Designing a minibinder against a Xanthomonas PH domain-containing protein

A tryptophan stands out from a strand of the target, a PH domain-containing protein from Xanthomonas, with other aromatic side chains beside it and arginines nearby. The binder is a 74-residue miniprotein. All structures and outcomes here come from computational prediction, assessed at the interface, and none is measured.

Target sequence: MEKPLIVTLEAAFAGLTFLPWFAWAHNSLNPTLILHADHVEYRVLRTRTRPYREIARVDYRKAWGTENVVLEFLGAKTTFIANTGLVRRTREAIALLQRQGCPLSARAQSLLLPRSP

Starting binder: DGEIKTYKIKFGDEQFVLYDGNENITDDLIKEAIKIIVKEQVLEDDEKPEDVEVTVEIDDKNITVKKYVKKKSQ

Co-folded model of the target and the binder:
């Protein structure tokens, strides 16, 4: 049984699939992203769990001073955005999500490549 | 010369992110986006959207959420 990967986060946000540049947070709560053996556990306001098969896309988004993993879910308009603060943390999380069969965006795939052309 | 409207979003350093060069951002769009997100965020795992009425009011930077669950006794 694999040990869960507890992803160190600087912040977590909720976003919308159709407004990728928009994010919302409630800073009175502890942000969470934990990659368990068969499900993801995450929190912005309430702690939620989803099996990996419900993740429709994993994206990588870099904004002013942030390194983000973005999770989009099947049948949902809202997204989970995790600022890890470090590209190494983001790469590790995305690599694990890929191993669990989650579809990656082109940006997320590019982050996992060993070299950049 | 545009004004940029920023909601406080804490990233690991205190900076706020709504700056992607999108000139089509209006106050109404931002308010609707917040309402959609907050309505989803306040639902419990066992609640269906049709069984819950959520009202979100935004006044300047204040968000007030009222949540009513319709189906306790039904």
């Amino acid at each position: 049984m694999e040990k869960p990967l507890i992803v160190t986060l600087e912040a977590a946000f909720a976003g919308l699939t159709f407004l990728p540049w928009f994010a919302w947070a409630h800073n009175s709560l502890n942000p969470t992203l934990i990659l368990h053996a068969d499900h993801v556990e995450y929190r912005v306001l309430r702690t939620r769990t989803r099996p990996y098969r419900e993740i429709a896309r994993v994206d990588y988004r870099k904004a002013w001073g942030t390194e983000n993993v973005v999770l989009e879910f099947l049948g949902a308009k809202t997204t989970f955005i995790a600022n890890t603060g470090l590209v190494r943390r983001t790469r590790e999380a995305i690599a694990l999500l890929q191993r669990q069969g989650c579809p990656l965006s082109a940006r997320a795939q590019s982050l996992l490549l060993p070299r950049s052309p | 010369d545009g004004e940029i409207k920023t909601y406080k979003i804490k990233f690991g350093d205190e900076q706020f992110v709504l700056y992607d060069g999108n000139e089509n951002i209006t106050d109404d769009l931002i308010k609707e986006a917040i309402k959609i997100i907050v309505k989803e965020q306040v639902l419990e795992d066992d609640e269906k959207p049709e069984d819950v009425e959520v009202t979100v009011e935004i006044d300047d930077k204040n968000i007030t959420v009222k949540k009513y669950v319709k189906k306790k006794s039904q």

Each design edits the parent sequence, meaning the best binder so far. The first makes L18V and D20H, where binder Leu18 rests on target Phe22 and binder Asp20 on target Trp21. With this variant, binding is expected to stay level with the parent sequence, which is retained. Both side-chain contacts give way to backbone hydrogen bonds, from Val18 to target Ala23 and from His20 to target Trp21. Strand pairing may make up for the lost packing.

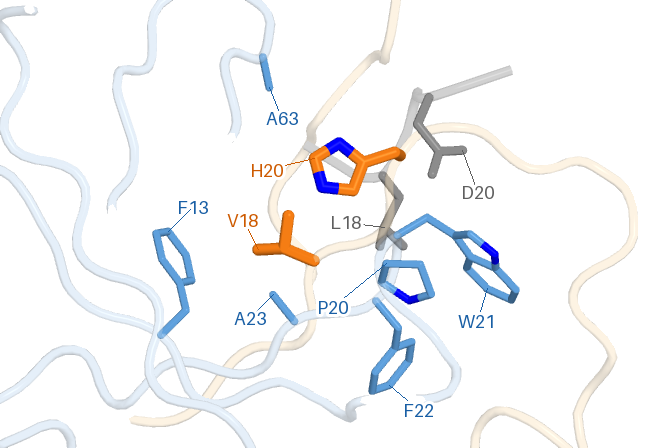
L18V and D20H near target Trp21, Phe22 and Ala23, with the old binder overlaid on the new pose, old side chains gray, new ones orange and target residues blue. The close-ups each come from a single predicted structure, whose polar contacts are dashed; the discussion ignores those that don't recur across predictions.

L18I revisits the leucine on target Phe22, while E44V removes a salt bridge to target Arg46. This binder is a comparable hit in prediction, so the parent sequence stays. Binder Ile18 still meets Phe22, and Val44 only grazes Arg46. New packing from binder Ile9 and Ile34 onto target Trp24 may offset the missing charge pair.

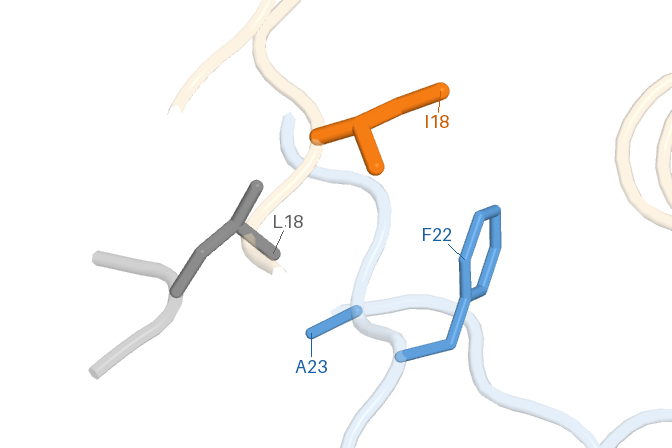
L18I beside target Phe22 and Ala23, with the old binder overlaid on the new pose.

V42A shortens a binder loop residue whose backbone hydrogen-bonds to target Arg46. Under V42A, predicted binding is better, and the edit is kept. The pose shifts: Ala42 meets target Leu45, binder Ile9 reaches target Trp24, and binder Phe16 reaches target His26 and Leu45, although some other contacts lapse. The smaller side chain probably lets the binder's strands settle against the target.

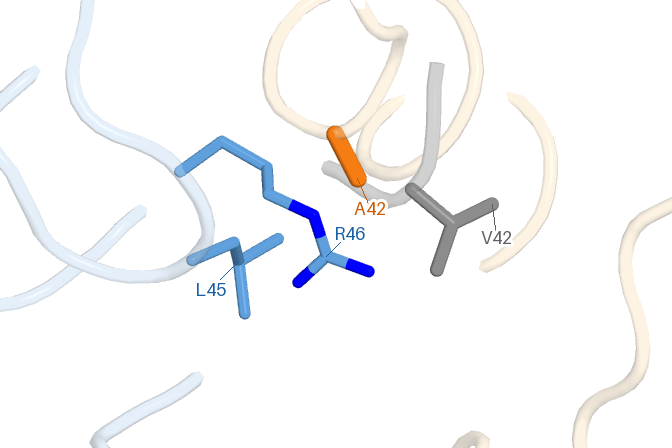
V42A beside target Leu45 and Arg46.

Consider I4K, at a binder loop isoleucine lying against target Trp64. It is predicted to hurt binding and is dropped. Lys4 still touches Trp64, but binder Ala42 leaves target Leu45 and binder Asp20 leaves target Phe22. A flexible, charged lysine may be a poorer partner for the ring than a compact hydrocarbon.

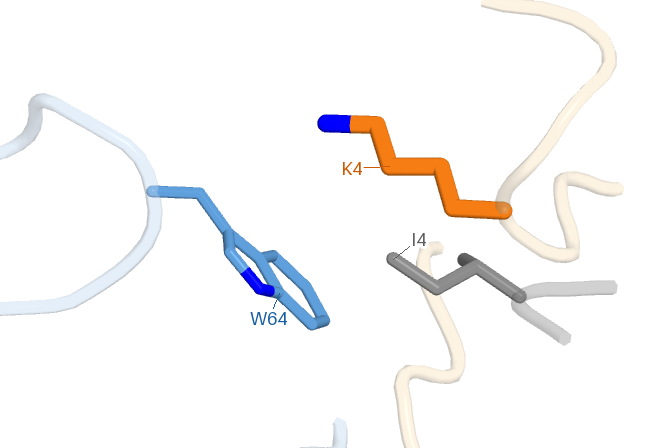
I4K beside target Trp64.

Q15E and D20I lie on the binder's second strand, where Gln15 brushes target Asn27 and Asp20 now sits against target Phe22. On evaluation, this binder is predicted to bind more strongly than the parent sequence, and both edits carry forward. Ile20 spans target Trp21 and Phe22, while Glu15 only skims target His26 and Asn27. Replacing a charge with hydrocarbon beside aromatic rings is the likelier benefit, though the edits are not tested separately.

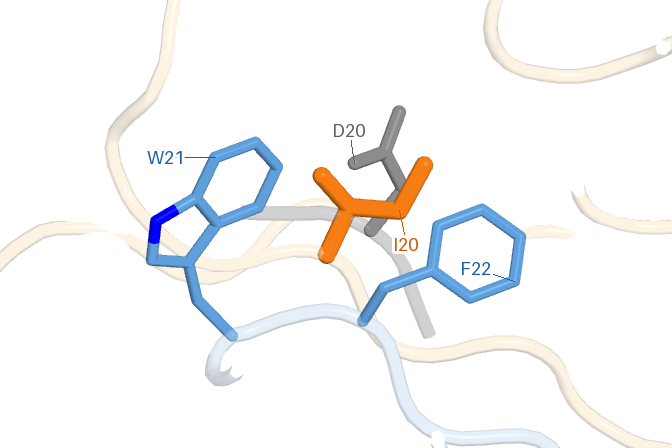
D20I beside target Trp21 and Phe22.

V17Q alters a strand residue paired with the backbone of target Ala25, and E40Y replaces a helix glutamate that lies along target Ala76 and hydrogen-bonds to target Lys77 and Thr78. With these edits in place, the modelled binder holds the target more loosely, and neither is kept. Gln17 adds a hydrogen bond to target Asn27, but Tyr40 merely leans on Ala76 and Thr78. Losing the glutamate's hydrogen bonds plausibly outweighs the gain.

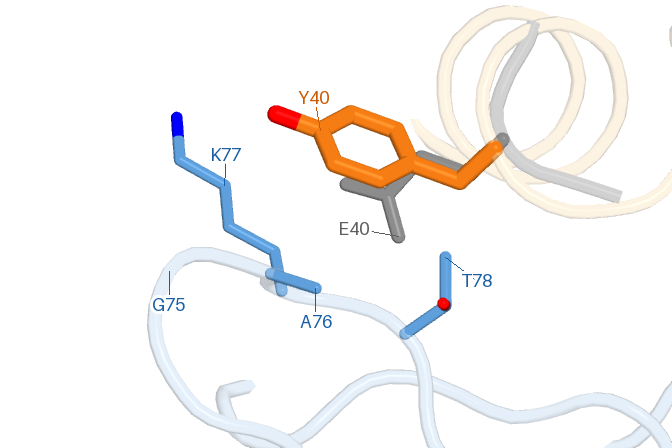
E40Y beside target Ala76, Lys77 and Thr78.

The next design combines V17T, A33N and Q41T. Binder Val17 pairs with target Ala25, Ala33 touches target Phe22, and Gln41 hydrogen-bonds to target Thr78 and Thr79. Binding is expected to decrease relative to the parent sequence, so the set is discarded. Thr17 gains hydrogen bonds to target Asn27, whereas Thr41 loses those of the glutamine. Asn33 puts a polar amide against target Leu16 and Phe22, and binder Leu29 and Ile36 lose hydrophobic contacts, suggesting that the cost lies in the helix.

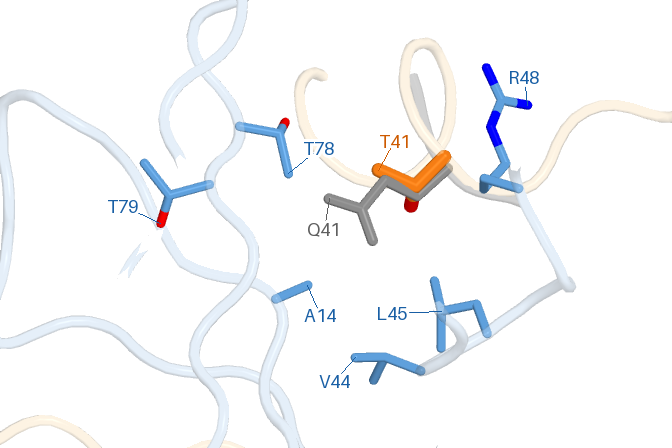
Q41T among target Ala14, Leu45, Arg48, Thr78 and Thr79.

F16I and D45P now accompany Q41T. Binder Phe16 covers target Trp24, Ala25, His26 and Leu45, Asp45 forms a salt bridge with target Arg46, and Gln41 bonds as before. The result is a predicted hit comparable to the parent sequence, which stands. Ile16 keeps Trp24 and His26, while the salt bridge and the glutamine's bonds to target Thr78 and Thr79 disappear. Those polar contacts seem dispensable in this setting.

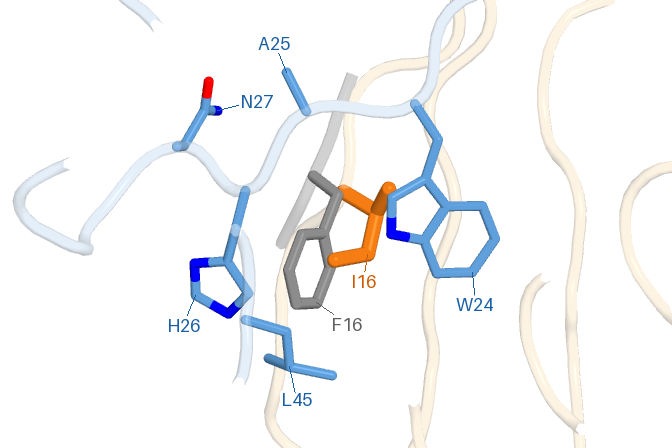
F16I beside target Trp24, Ala25, His26 and Leu45.

F11L, E14D and I37L come together. Binder Phe11 touches target Trp24, Glu14 hydrogen-bonds to target His26, and Ile37 projects from the helix into a pocket of target Ala14, Leu16, Phe22, Trp24 and Thr78. Under these edits, computed binding is better, and all three join the parent sequence. Leu37 keeps the same neighbors, Asp14 both bonds to and rests on His26, and Leu11 has no lasting contact. Binder Glu15 gains a hydrogen bond to target Asn27, and binder Ile30 reaches Phe22. A subtly better fit is plausible, but no single edit can be credited.

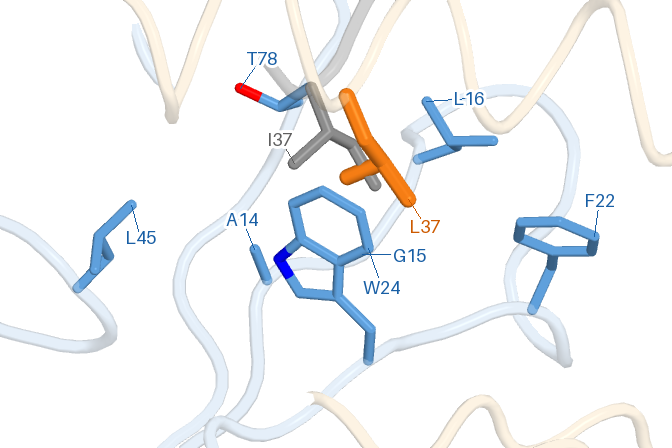
I37L among target Ala14, Leu16, Phe22, Trp24 and Thr78.

Take I30Y and L37F, which put rings in place of the helix isoleucine on target Phe22 and the leucine in the pocket. The pair is predicted to hurt binding greatly and is dropped. Tyr30 makes no consistent contact, and Phe37 retains only target Ala14 and Trp24. The rings are probably too bulky for this face of the helix to seat properly.

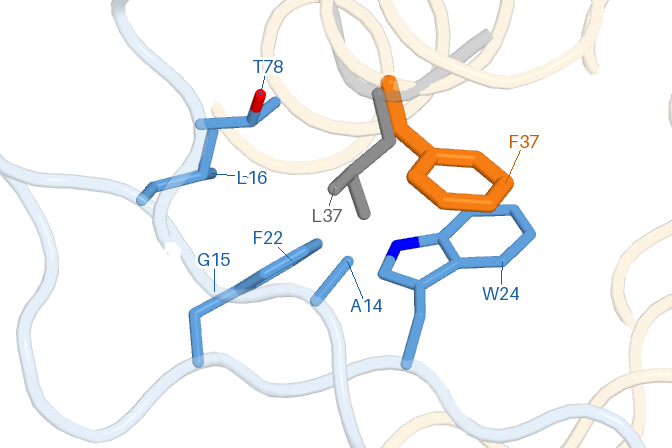
L37F among target Ala14, Leu16, Phe22, Trp24 and Thr78.

D14M, L18Y and V38I change the binder residues touching target His26, Phe22 and Trp24, respectively. When evaluated, this binder is predicted to bind far more weakly than the parent sequence, and it is set aside. Tyr18 extends to Trp24 and Ile38 stays on it, but Met14 lacks the hydrogen bond to His26, and binder Glu15 loses its bonds to target Asn27. The larger side chains may pry apart that end of the strand pairing.

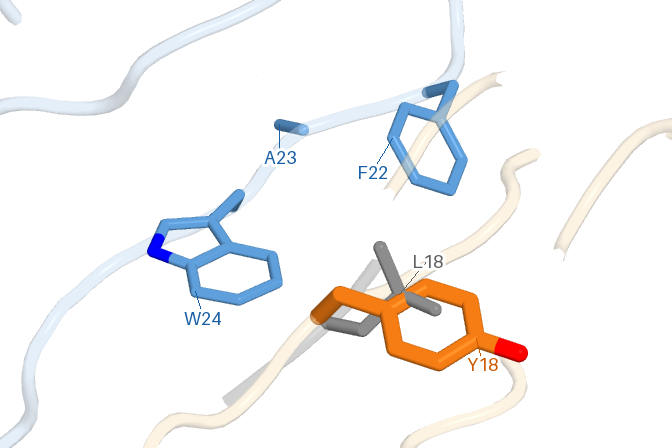
L18Y beside target Phe22, Ala23 and Trp24.

F16L trims the binder ring covering target Trp24, Ala25, His26 and Leu45, and E23D shortens a loop residue touching target Trp21. With both in place, the binder is expected to hold the target as before, so neither is carried forward. Leu16 gives up Leu45 and Asp23 drifts off Trp21. Binder Asp14 and Asn22 take over those respective contacts, and Asp14 adds a salt bridge to target Arg46, which may explain the even result.

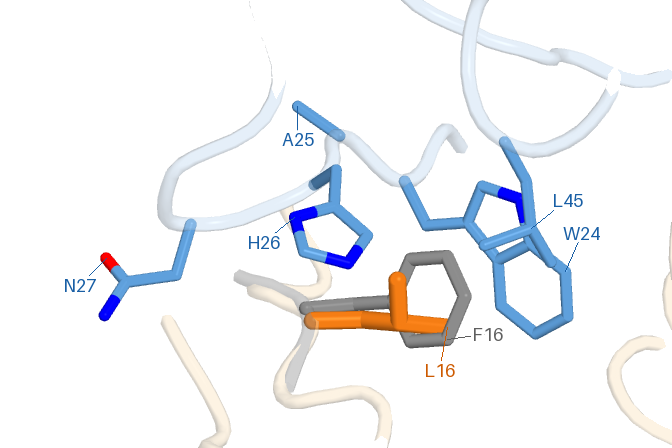
F16L beside target Trp24, Ala25, His26 and Leu45.

L18R, L37M and V38T replace the binder's leucine on target Phe22, its pocket leucine and its valine on target Trp24. For this variant, binding is expected to fall sharply, and the parent sequence stays. Arg18 still touches Phe22 and Met37 reaches the whole pocket, but Thr38 scarcely meets Trp24, and binder Gly21 loses its backbone bond to target Trp21. Bringing a charge and a hydroxyl onto a hydrophobic surface is a likely cost, and the flexible methionine may also contribute.

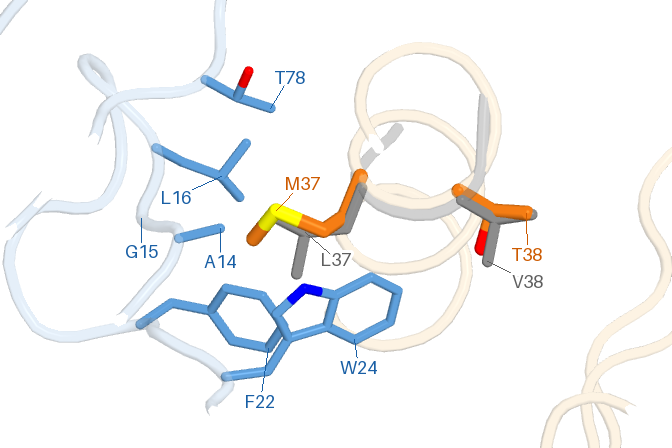
L37M and V38T near target Ala14, Gly15, Leu16, Phe22 and Trp24.

I36V shortens a helix residue lying on target Leu16, Phe18 and Lys77, and L37H replaces the pocket leucine next to it. This binder is a far weaker predicted hit than the parent sequence and is discarded. Val36 loses Leu16, while His37 hydrogen-bonds to target Trp24 but leaves target Ala14, Leu16 and Thr78. The new bond apparently cannot repay the lost hydrophobic packing.

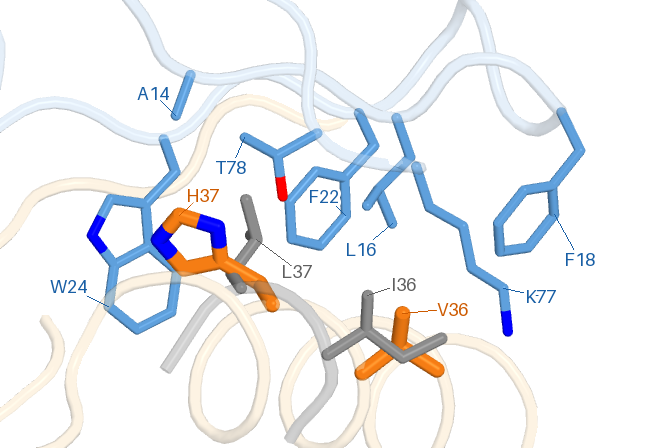
L37H and I36V near target Leu16, Phe18, Phe22, Trp24 and Lys77.

I36E, E40Y and L43D follow. Binder Ile36 lies on target Leu16, Phe18 and Lys77, Glu40 bonds to target Lys77 and Thr78, and the Leu43 backbone bonds to target Arg46. Under these edits, modelled binding is much worse, and none is kept. Glu36 hardly reaches its hydrophobic neighbors, Tyr40 rests on Phe18 and Lys77 without hydrogen bonds, and Asp43 disengages. New salt bridges from binder Glu44 to target Arg48 and Arg50 seem a poor substitute for a well-seated helix.

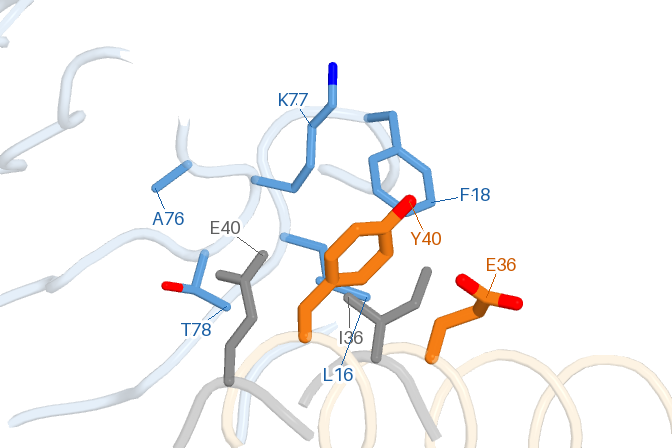
E40Y and I36E near target Leu16, Phe18, Ala76, Lys77 and Thr78.

Consider V17T with N22V. Binder Val17 pairs with the backbone of target Ala25, and Asn22, in a loop, has no stable target contact. The pair is predicted to help binding, and both edits are kept. Thr17 preserves the pairing and adds hydrogen bonds to target Asn27, while Val22 replaces binder Glu23 against target Trp21. Either could help, since threonine adds a hydroxyl to a strand-friendly shape and valine suits an aromatic surface. The earlier loss involving V17T therefore probably came from its companion edits.

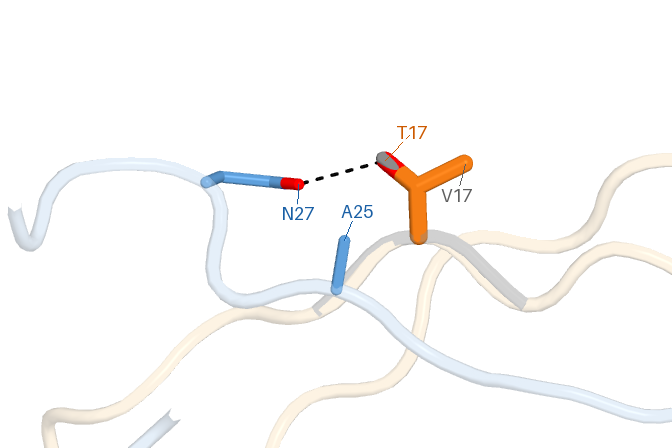
V17T beside target Ala25 and Asn27.

This design is the best overall, carrying F11L, E14D, Q15E, V17T, D20I, N22V, I37L and V42A. It is predicted to bind far better than the starting binder, and its interface is modelled with confidence.

Final binder: DGEIKTYKIKLGDDEFTLYIGVENITDDLIKEAIKILVKEQALEDDEKPEDVEVTVEIDDKNITVKKYVKKKSQ

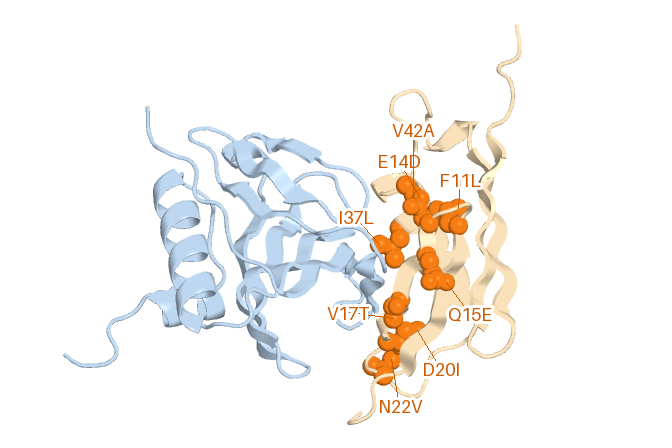
The final complex, with the target pale blue, the binder pale orange and side chains that differ from the start as orange spheres.

The predictions favor a binder that pairs a strand with the target backbone from Trp21 to Asn27 and lays a helix over the hydrophobic patch around target Leu16, Phe22 and Trp24. Along the binder's strand and the following loop, they favor short hydrogen-bonding residues at 14 and 17, facing target His26 and Asn27, and aliphatic residues at 18, 20 and 22, facing target Trp21 and Phe22. Binder position 16 tolerates phenylalanine, leucine or isoleucine.

On the binder's helix, the favored set is leucine at 37, nonpolar residues at 30, 33, 36 and 38, and glutamate at 40 to bond with target Lys77 and Thr78. Alanine is preferred to valine at binder position 42, and isoleucine to lysine at 4. Only those two preferences come from single edits, so the rest are inferred from combinations. The predictions disfavor added rings at binder positions 18, 30, 37 and 40, polar or charged groups on the hydrophobic patch, and trading helix packing for salt bridges at the rim.